Designing a nanobody against a Burkholderiales DUF3806 protein

How can one binder suit a surface that mixes opposite charges with greasy patches? The site on this DUF3806 domain-containing protein from Burkholderiales spans a helix, a loop bearing arginine and tryptophan, and strands bearing glutamates. Covering nonpolar groups generally helps binding, while burying charges costs them their contact with water.

Target sequence: MKTIADAVLEARALAAQREWQLPTQTTLDEAQRLLDLVSADWPAPDVQAQANGGVALEWEVGAHGWLTLIVLGQATVEHAAVIAGDEYGLTEPFADVLPGWAQELLQRLHQTEANTAPQTSPKTSAKTHKRKPTLQ

Starting nanobody: QVQLQESGGGSVQAGGSLRLSCVASGSTSGIREMDWYRQAPGKQRELVAGIETDGSTEYGDFVKGRFTISRDNAKNTVYLQMDSLKPEDTAVYYCAALAIGRLGLPYYYWGHGTQVTVSS

Computed backbone of the complex, before any changes:
Amino acid sequence: MKTIADAVLEARALAAQREWQLPTQTTLDEAQRLLDLVSADWPAPDVQAQANGGVALEWEVGAHGWLTLIVLGQATVEHAAVIAGDEYGLTEPFADVLPGWAQELLQRLHQTEANTAPQTSPKTSAKTHKRKPTLQ
Amino acid sequence: QVQLQESGGGSVQAGGSLRLSCVASGSTSGIREMDWYRQAPGKQRELVAGIETDGSTEYGDFVKGRFTISRDNAKNTVYLQMDSLKPEDTAVYYCAALAIGRLGLPYYYWGHGTQVTVSS
């Protein structure tokens, strides 16, 4: 899996050659704090530098879905995901603790359907681009 | 998600030639550009060559006509023909791809690299 250090090296090459912005130190500090928080309970994400200087942490679990958490030095985490067919796009404040929706989406993404008995789906259709999370 | 696999690296004497290949797999329809970068020990990774989907090419200044990038769209493969190799060309060569992916976000994917060693 690509680390933050790997992503910085790649971003430096891209900034020199391809009009990519380097992450600021504030963004890198946010990325490291987020990585430390998720590493306690979740698999290591793939780390990606973004053209605007953001840093993304990404997970993918086969056809079940994917989740991207993005920091940009603004004391927030942006979430983008498709999990079990439901789309999510929202932003939460971020400082010292894993934001509530980030934790919820990590839990939903890492549930295995192979171990699930047939049952009524508890999923809420949270297809919203209006950035209002739905918590159960 | 795009996976990149380089091949064709190895050892060669100065003045020799090598041909690198990079095959893209996975969600390749969003790829807009494929590049070769290189990184020598203790140096920063630098652009060697790039090719866009329309066939436009770009080369690092140090190439000076010695390398040629080309593309086989049917095979999702990019090639780097390296002629007149010099010891200073010794480096790990990385394939990279710019793709527009989920939610329209641009992503840069990288291969694991292939070693090129040029002996004097």

Residues are numbered sequentially along each chain, not by an antibody scheme. All structures and effects on binding here are computed by a predictive model rather than measured. Each round mutates the parent sequence, the best design so far, and is compared with it.

Round 1. Glu33→Ile removes a CDR1 acid that, like the binder's Asp35 and Glu58, forms a salt bridge with target Arg18. What does this do to binding? Result: The mutation is predicted to strengthen binding greatly and is carried forward. Ile33 only grazes Arg18, but the pose shifts: binder Leu98 meets target Trp20, and binder Tyr108 packs and hydrogen-bonds against Arg18, while binder Leu47 loses that contact. A third acid around one arginine may have been more burden than help.

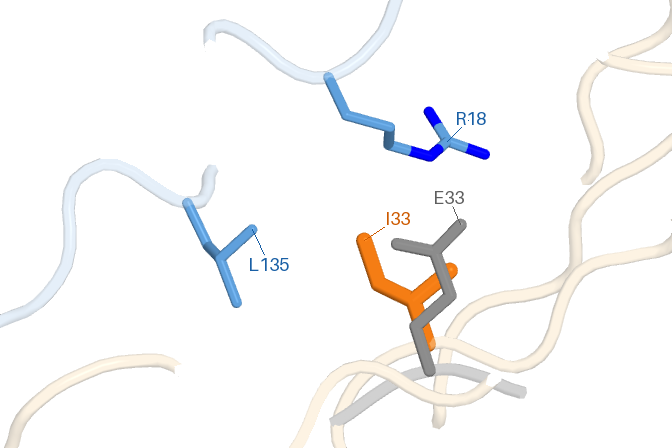
Glu33→Ile near target Arg18, with the old side chain gray, the new one orange and target residues blue. Only one of the repeated predictions is pictured each time, with dashes for its possible hydrogen bonds; the text counts only contacts that most of the models share.

Round 2. Glu52→Lys reverses a CDR2 charge that has no steady target contact. How does the design respond? Result: Binding is predicted to strengthen, and Lys52 joins the parent sequence. It has no steady partner either, so contacts do not explain the gain; a longer-range electrostatic effect is possible.

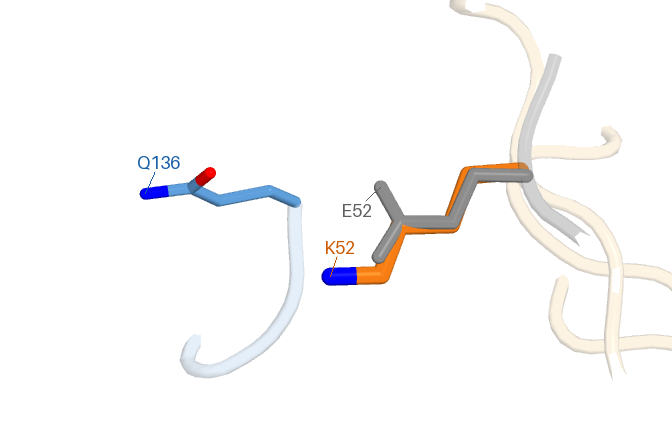
Glu52→Lys, shown with target Gln136.

Round 3. Arg102→Ile replaces a CDR3 residue that forms a salt bridge with target Glu60 and packs on target Trp66. How does a purely nonpolar side chain fare? Result: It is predicted to weaken binding greatly and is dropped. Ile102 still touches Trp66, but the salt bridge disappears, as does binder Tyr107's hydrogen bond to target Glu58. The charge pair probably helps hold CDR3 against the strands.

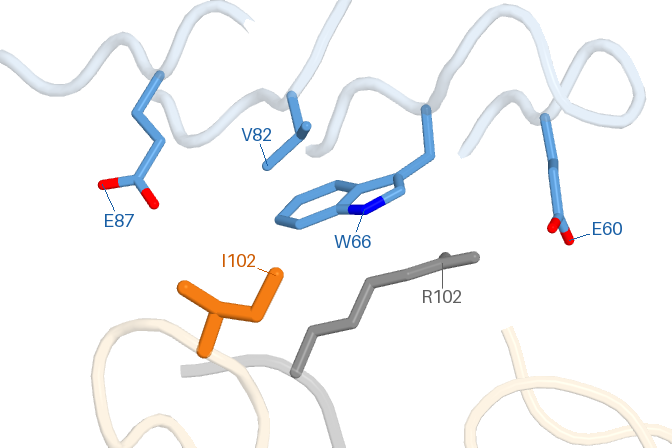
Arg102→Ile beside target Glu60 and Trp66.

Round 4. Leu103→Ala shortens a CDR3 side chain resting on target Ala80. What follows? Result: Predicted binding is essentially unchanged, and the parent sequence stays. Ala103 only brushes target Trp66 and Ala80, suggesting that the leucine's packing contributes little.

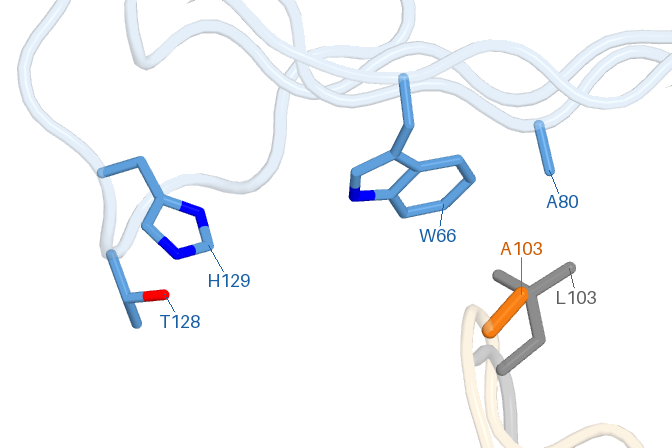
Leu103→Ala beside target Trp66 and Ala80.

Round 5. Ile33→Tyr/Asp35→Tyr places two aromatic rings in CDR1. In the parent sequence, Ile33 now packs on target Arg18 and Asp35 pairs with its charge. How do the rings compare? Result: Together they are predicted to weaken binding greatly and are discarded. The model finds no reliable binding arrangement. Crowding or the loss of the acid could be responsible, and this round cannot separate the two mutations.

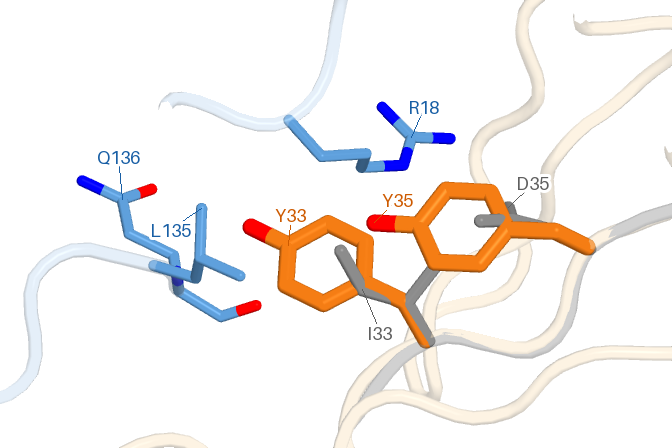
Ile33→Tyr/Asp35→Tyr laid onto the earlier design's pose, near target Arg18.

Round 6. Arg102→His/Tyr107→Glu alters two CDR3 residues. Arg102 contacts target Glu60 and Trp66, while Tyr107 packs on target Gln48 and Glu58 and hydrogen-bonds to the latter. What is the effect? Result: The pair is predicted to weaken binding sharply, so neither is kept. His102 retains only the Trp66 packing, and Glu107 sits close to the like-charged target Glu58. Both the missing salt bridge and repulsion plausibly contribute.

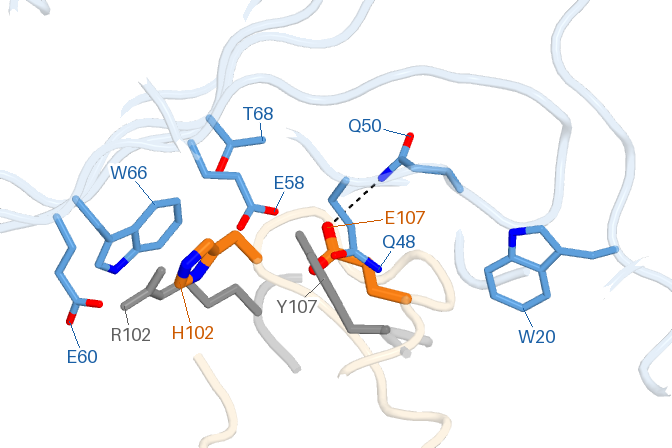
Arg102→His/Tyr107→Glu near target Gln48, Glu58, Glu60 and Trp66.

Round 7. Arg102→Tyr offers a ring and a hydroxyl where arginine meets target Glu60 and Trp66. What happens? Result: Binding is predicted to weaken greatly, and Arg102 stays. Tyr102 packs on Trp66, but the pose shifts and binder Tyr107 stops packing on target Glu58. A neutral ring apparently cannot replace the charge pairing with Glu60.

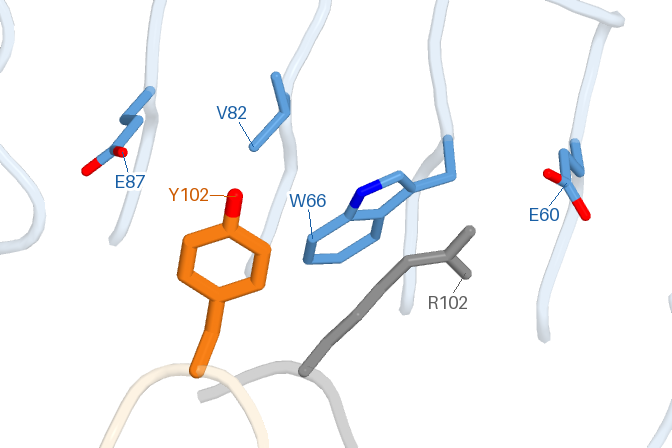
Arg102→Tyr beside target Glu60 and Trp66.

Round 8. Gly30→Asn/Glu58→Asp changes a CDR1 position without steady target contact and shortens the CDR2 acid paired with target Arg18. Which way does binding move? Result: The combination is predicted to strengthen binding, and both mutations enter the parent sequence. Asp58 keeps the salt bridge, while Asn30 finds no steady partner. Binder Leu47 regains Arg18, and binder Gln44 reaches target Arg12. The shorter acid may allow a closer fit, though neither mutation is tested alone.

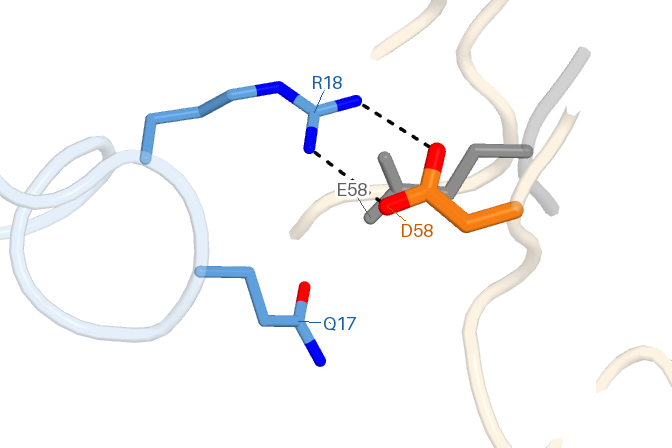
The binder's Glu58→Asp beside target Gln17 and Arg18.

Round 9. Gly50→Trp adds a large side chain at a CDR2 position that just skims target Arg18. What does the added bulk do? Result: It is predicted to weaken binding greatly and is rejected. No dependable pose emerges. The ring probably occupies room that Arg18 needs to reach the binder's acids.

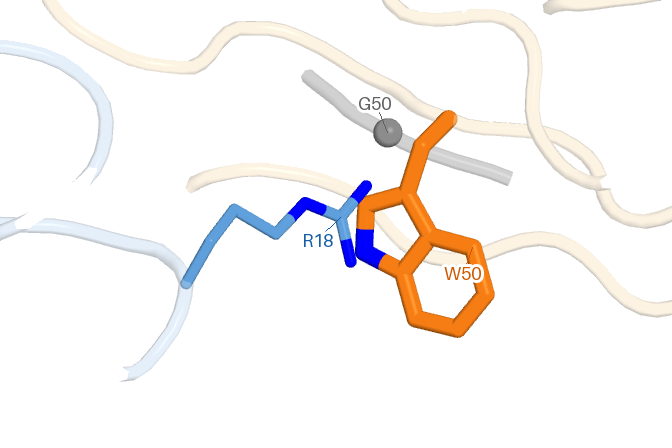
Gly50→Trp near target Arg18.

Round 10. Tyr107→Phe removes the hydroxyl from the CDR3 ring that packs on target Gln48 and Glu58 and hydrogen-bonds to that glutamate. How does binding respond? Result: The mutation is predicted to weaken binding, so tyrosine remains. Phe107 keeps Gln48 but loses both contacts with target Glu58. The hydroxyl likely matters as a donor to the carboxylate.

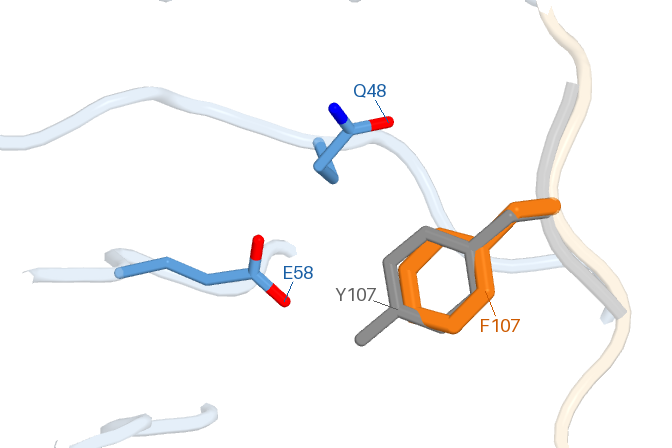
Tyr107→Phe beside target Gln48 and Glu58.

Round 11. Asp35→Tyr, now alone, replaces the CDR1 acid paired with target Arg18. What is the outcome? Result: It is predicted to weaken binding severely and is not kept. The model cannot place the binder with confidence, so this mutation could by itself account for round 5. Lost charge and added bulk are both plausible causes.

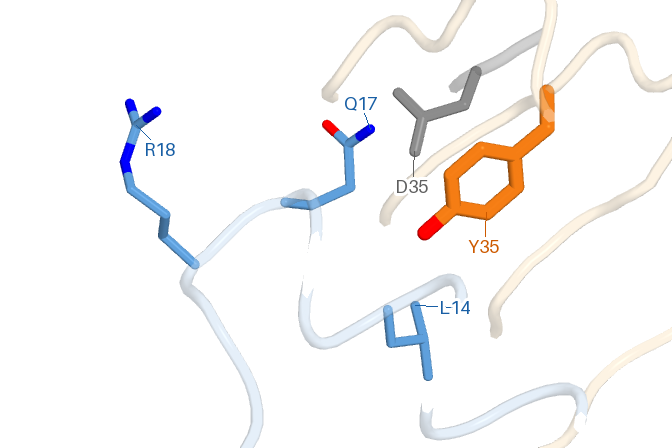
Asp35→Tyr near target Leu14, Gln17 and Arg18.

Round 12. Tyr108→Ala removes a CDR3 ring that packs on target Leu14, Arg18 and Trp20 and hydrogen-bonds to Arg18. How does the interface respond? Result: Predicted binding stays about level, and the parent sequence stands. In a shifted pose, Ala108 touches Trp20 and its backbone hydrogen-bonds to target Gln48. Binder Leu98 picks up Leu14 and Arg18, which may compensate for the missing ring.

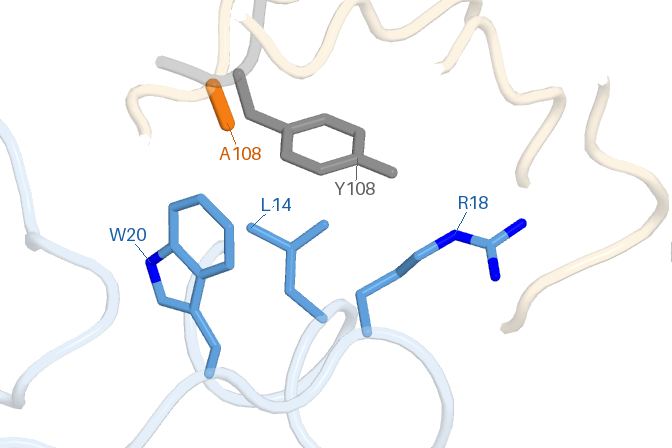
Tyr108→Ala beside target Leu14, Arg18 and Trp20.

Round 13. Asp35→Tyr/Tyr107→Phe combines mutations at the residue paired with target Arg18 and the one contacting target Gln48 and Glu58. How do they act together? Result: Binding is predicted to weaken greatly, and both are set aside. No trustworthy pose is found, as with Asp35→Tyr alone, which is probably the main cause.

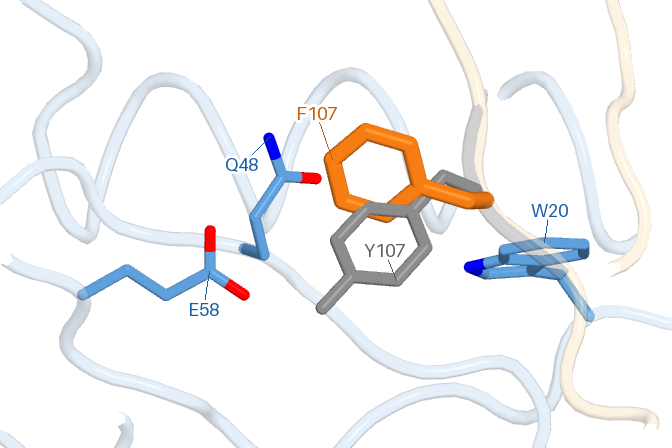
Tyr107→Phe in the double mutant, laid onto the earlier design's pose near target Trp20, Gln48 and Glu58.

Round 14. Lys52→Glu/Asp58→Glu restores two starting CDR2 residues while retaining Asn30. Lys52 has no steady target contact, and Asp58 pairs with target Arg18. What changes? Result: The reversal is predicted to weaken binding and is dropped. Binder Glu58 still forms the salt bridge and Glu52 has no steady partner, but binder Leu47 loses Arg18. This agrees with rounds 2 and 8 without showing each position's share.

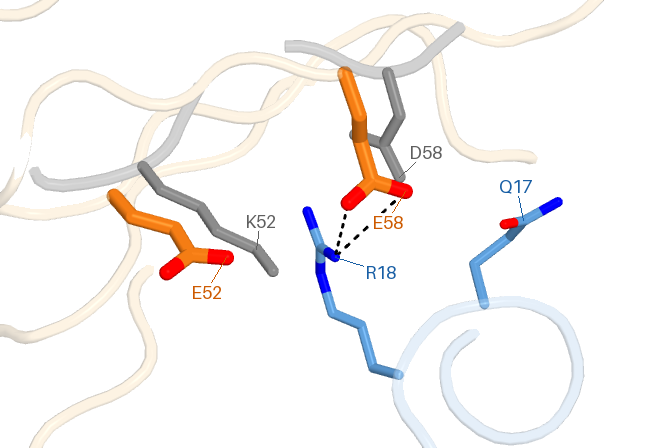
The binder's Lys52→Glu/Asp58→Glu, shown with target Gln17 and Arg18.

Round 15. Arg102→Ser puts a small polar residue in place of the CDR3 partner of target Glu60 and Trp66. How does it fare? Result: Serine is predicted to weaken binding greatly, leaving Arg102 in place. The model settles on no convincing pose. Serine lacks the charge and probably also the reach to pack on Trp66, as the other replacements did.

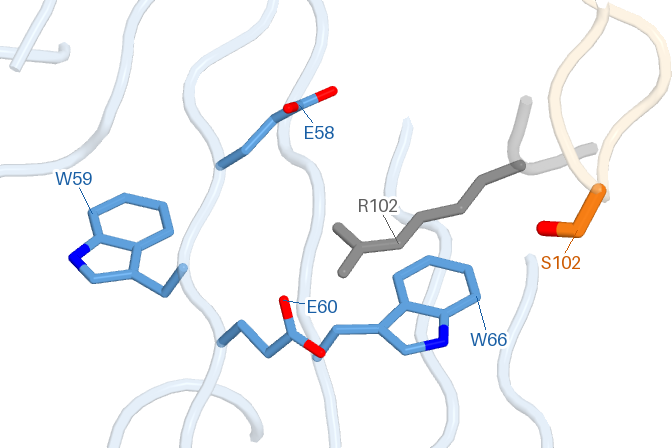
Arg102→Ser laid onto the earlier design's pose, near target Glu60 and Trp66.

Round 16. Leu103→Ile/Tyr108→Asp changes two CDR3 residues. Leu103 here packs on target Trp66 and Ala80, and Tyr108 contacts target Leu14, Arg18 and Trp20. What do they do to binding? Result: The pair is predicted to weaken binding greatly and is discarded. The pose shifts, and Ile103 keeps only Trp66. Asp108 touches Leu14 and Trp20 and makes a backbone hydrogen bond to target Gln48, but lies near target Glu10, which loses its hydrogen bond to binder Trp110. Since both positions tolerate alanine, charge repulsion is the likelier cause, though Ile103 may contribute.

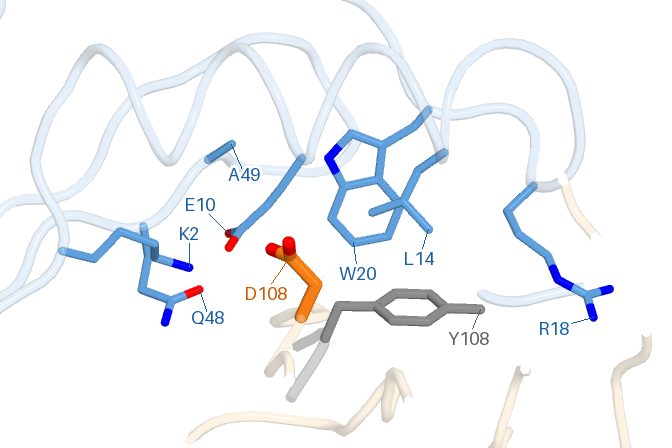
Tyr108→Asp among target Glu10, Leu14, Arg18, Trp20 and Gln48.

Round 17. Tyr108→Met substitutes a flexible nonpolar chain for the ring contacting target Leu14, Arg18 and Trp20. How does it compare? Result: Binding is predicted to change little, and Tyr108 is retained. Met108 packs on Leu14 and Trp20 but loses Arg18. As with alanine, this suggests that the ring and its hydrogen bond are dispensable.

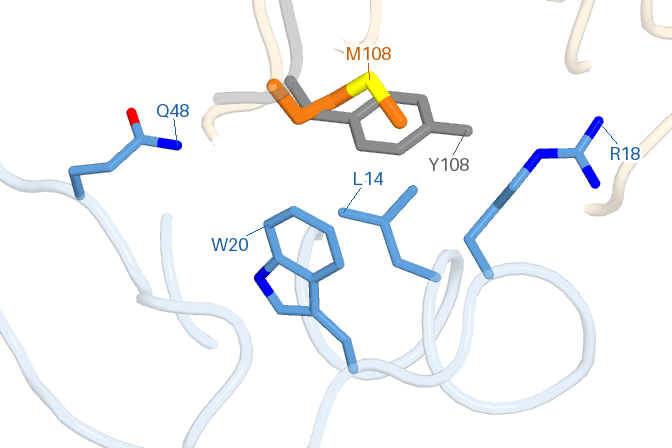
Tyr108→Met beside target Leu14, Arg18 and Trp20.

Round 18. Asp58→Trp exchanges the CDR2 acid paired with target Arg18 for a large aromatic residue. What is the effect? Result: The exchange is predicted to weaken binding greatly and is not adopted. Trp58 packs on target Gln17, but the salt bridge is gone, binder Leu47 loses Arg18 and binder Tyr37 loses target Leu14. The new packing apparently cannot repay these losses.

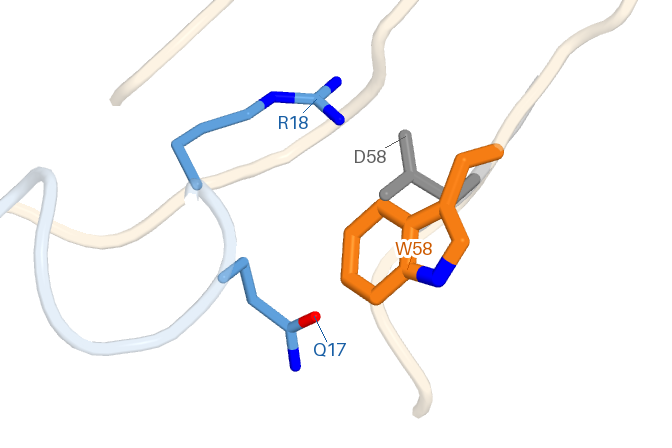
The binder's Asp58→Trp beside target Gln17 and Arg18.

The best design comes from round 8 and carries Gly30→Asn/Glu33→Ile/Glu52→Lys/Glu58→Asp. It is predicted to bind much more strongly than the starting nanobody, with moderate confidence in the modelled interface.

Final nanobody: QVQLQESGGGSVQAGGSLRLSCVASGSTSNIRIMDWYRQAPGKQRELVAGIKTDGSTDYGDFVKGRFTISRDNAKNTVYLQMDSLKPEDTAVYYCAALAIGRLGLPYYYWGHGTQVTVSS

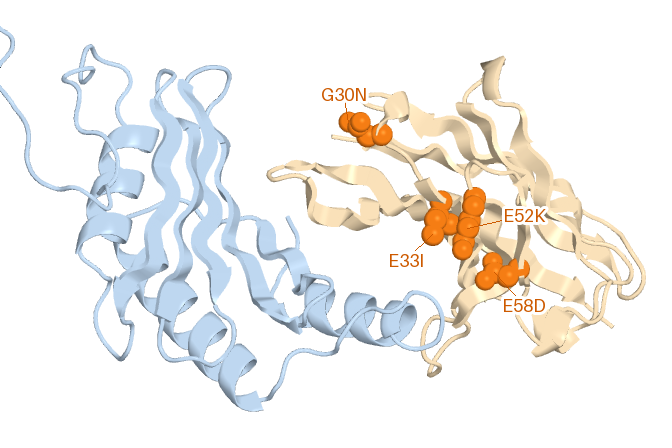
The whole final complex, with the target pale blue, the binder pale orange and side chains that differ from the start as orange spheres.

What does this target want from a binder? The predictions favor charge pairing at two places. Target Arg18 is best served by binder Asp35 and Asp58, with glycine leaving room at position 50 and isoleucine replacing a third acid at 33. Target Glu60 calls for Arg102, which also packs on target Trp66 and outperforms every replacement tried. Nearby, target Glu58 favors the hydrogen-bonding hydroxyl of binder Tyr107. Lysine is preferred to glutamate at binder position 52, despite making no steady contact.

Binder framework residues Tyr37, Gln44, Arg45, Leu47 and Trp110 cover the target's helix and adjoining loop in the model, but their importance is untested. Binder positions 103 and 108 are more forgiving: both accept alanine, and 108 also accepts methionine. The predictions argue against bulky aromatics at binder positions 35, 50 and 58, against losing the positive charge at 102 and, less certainly because they were tried only alongside other mutations, against acids at 107 or 108, where they approach the target's own glutamates.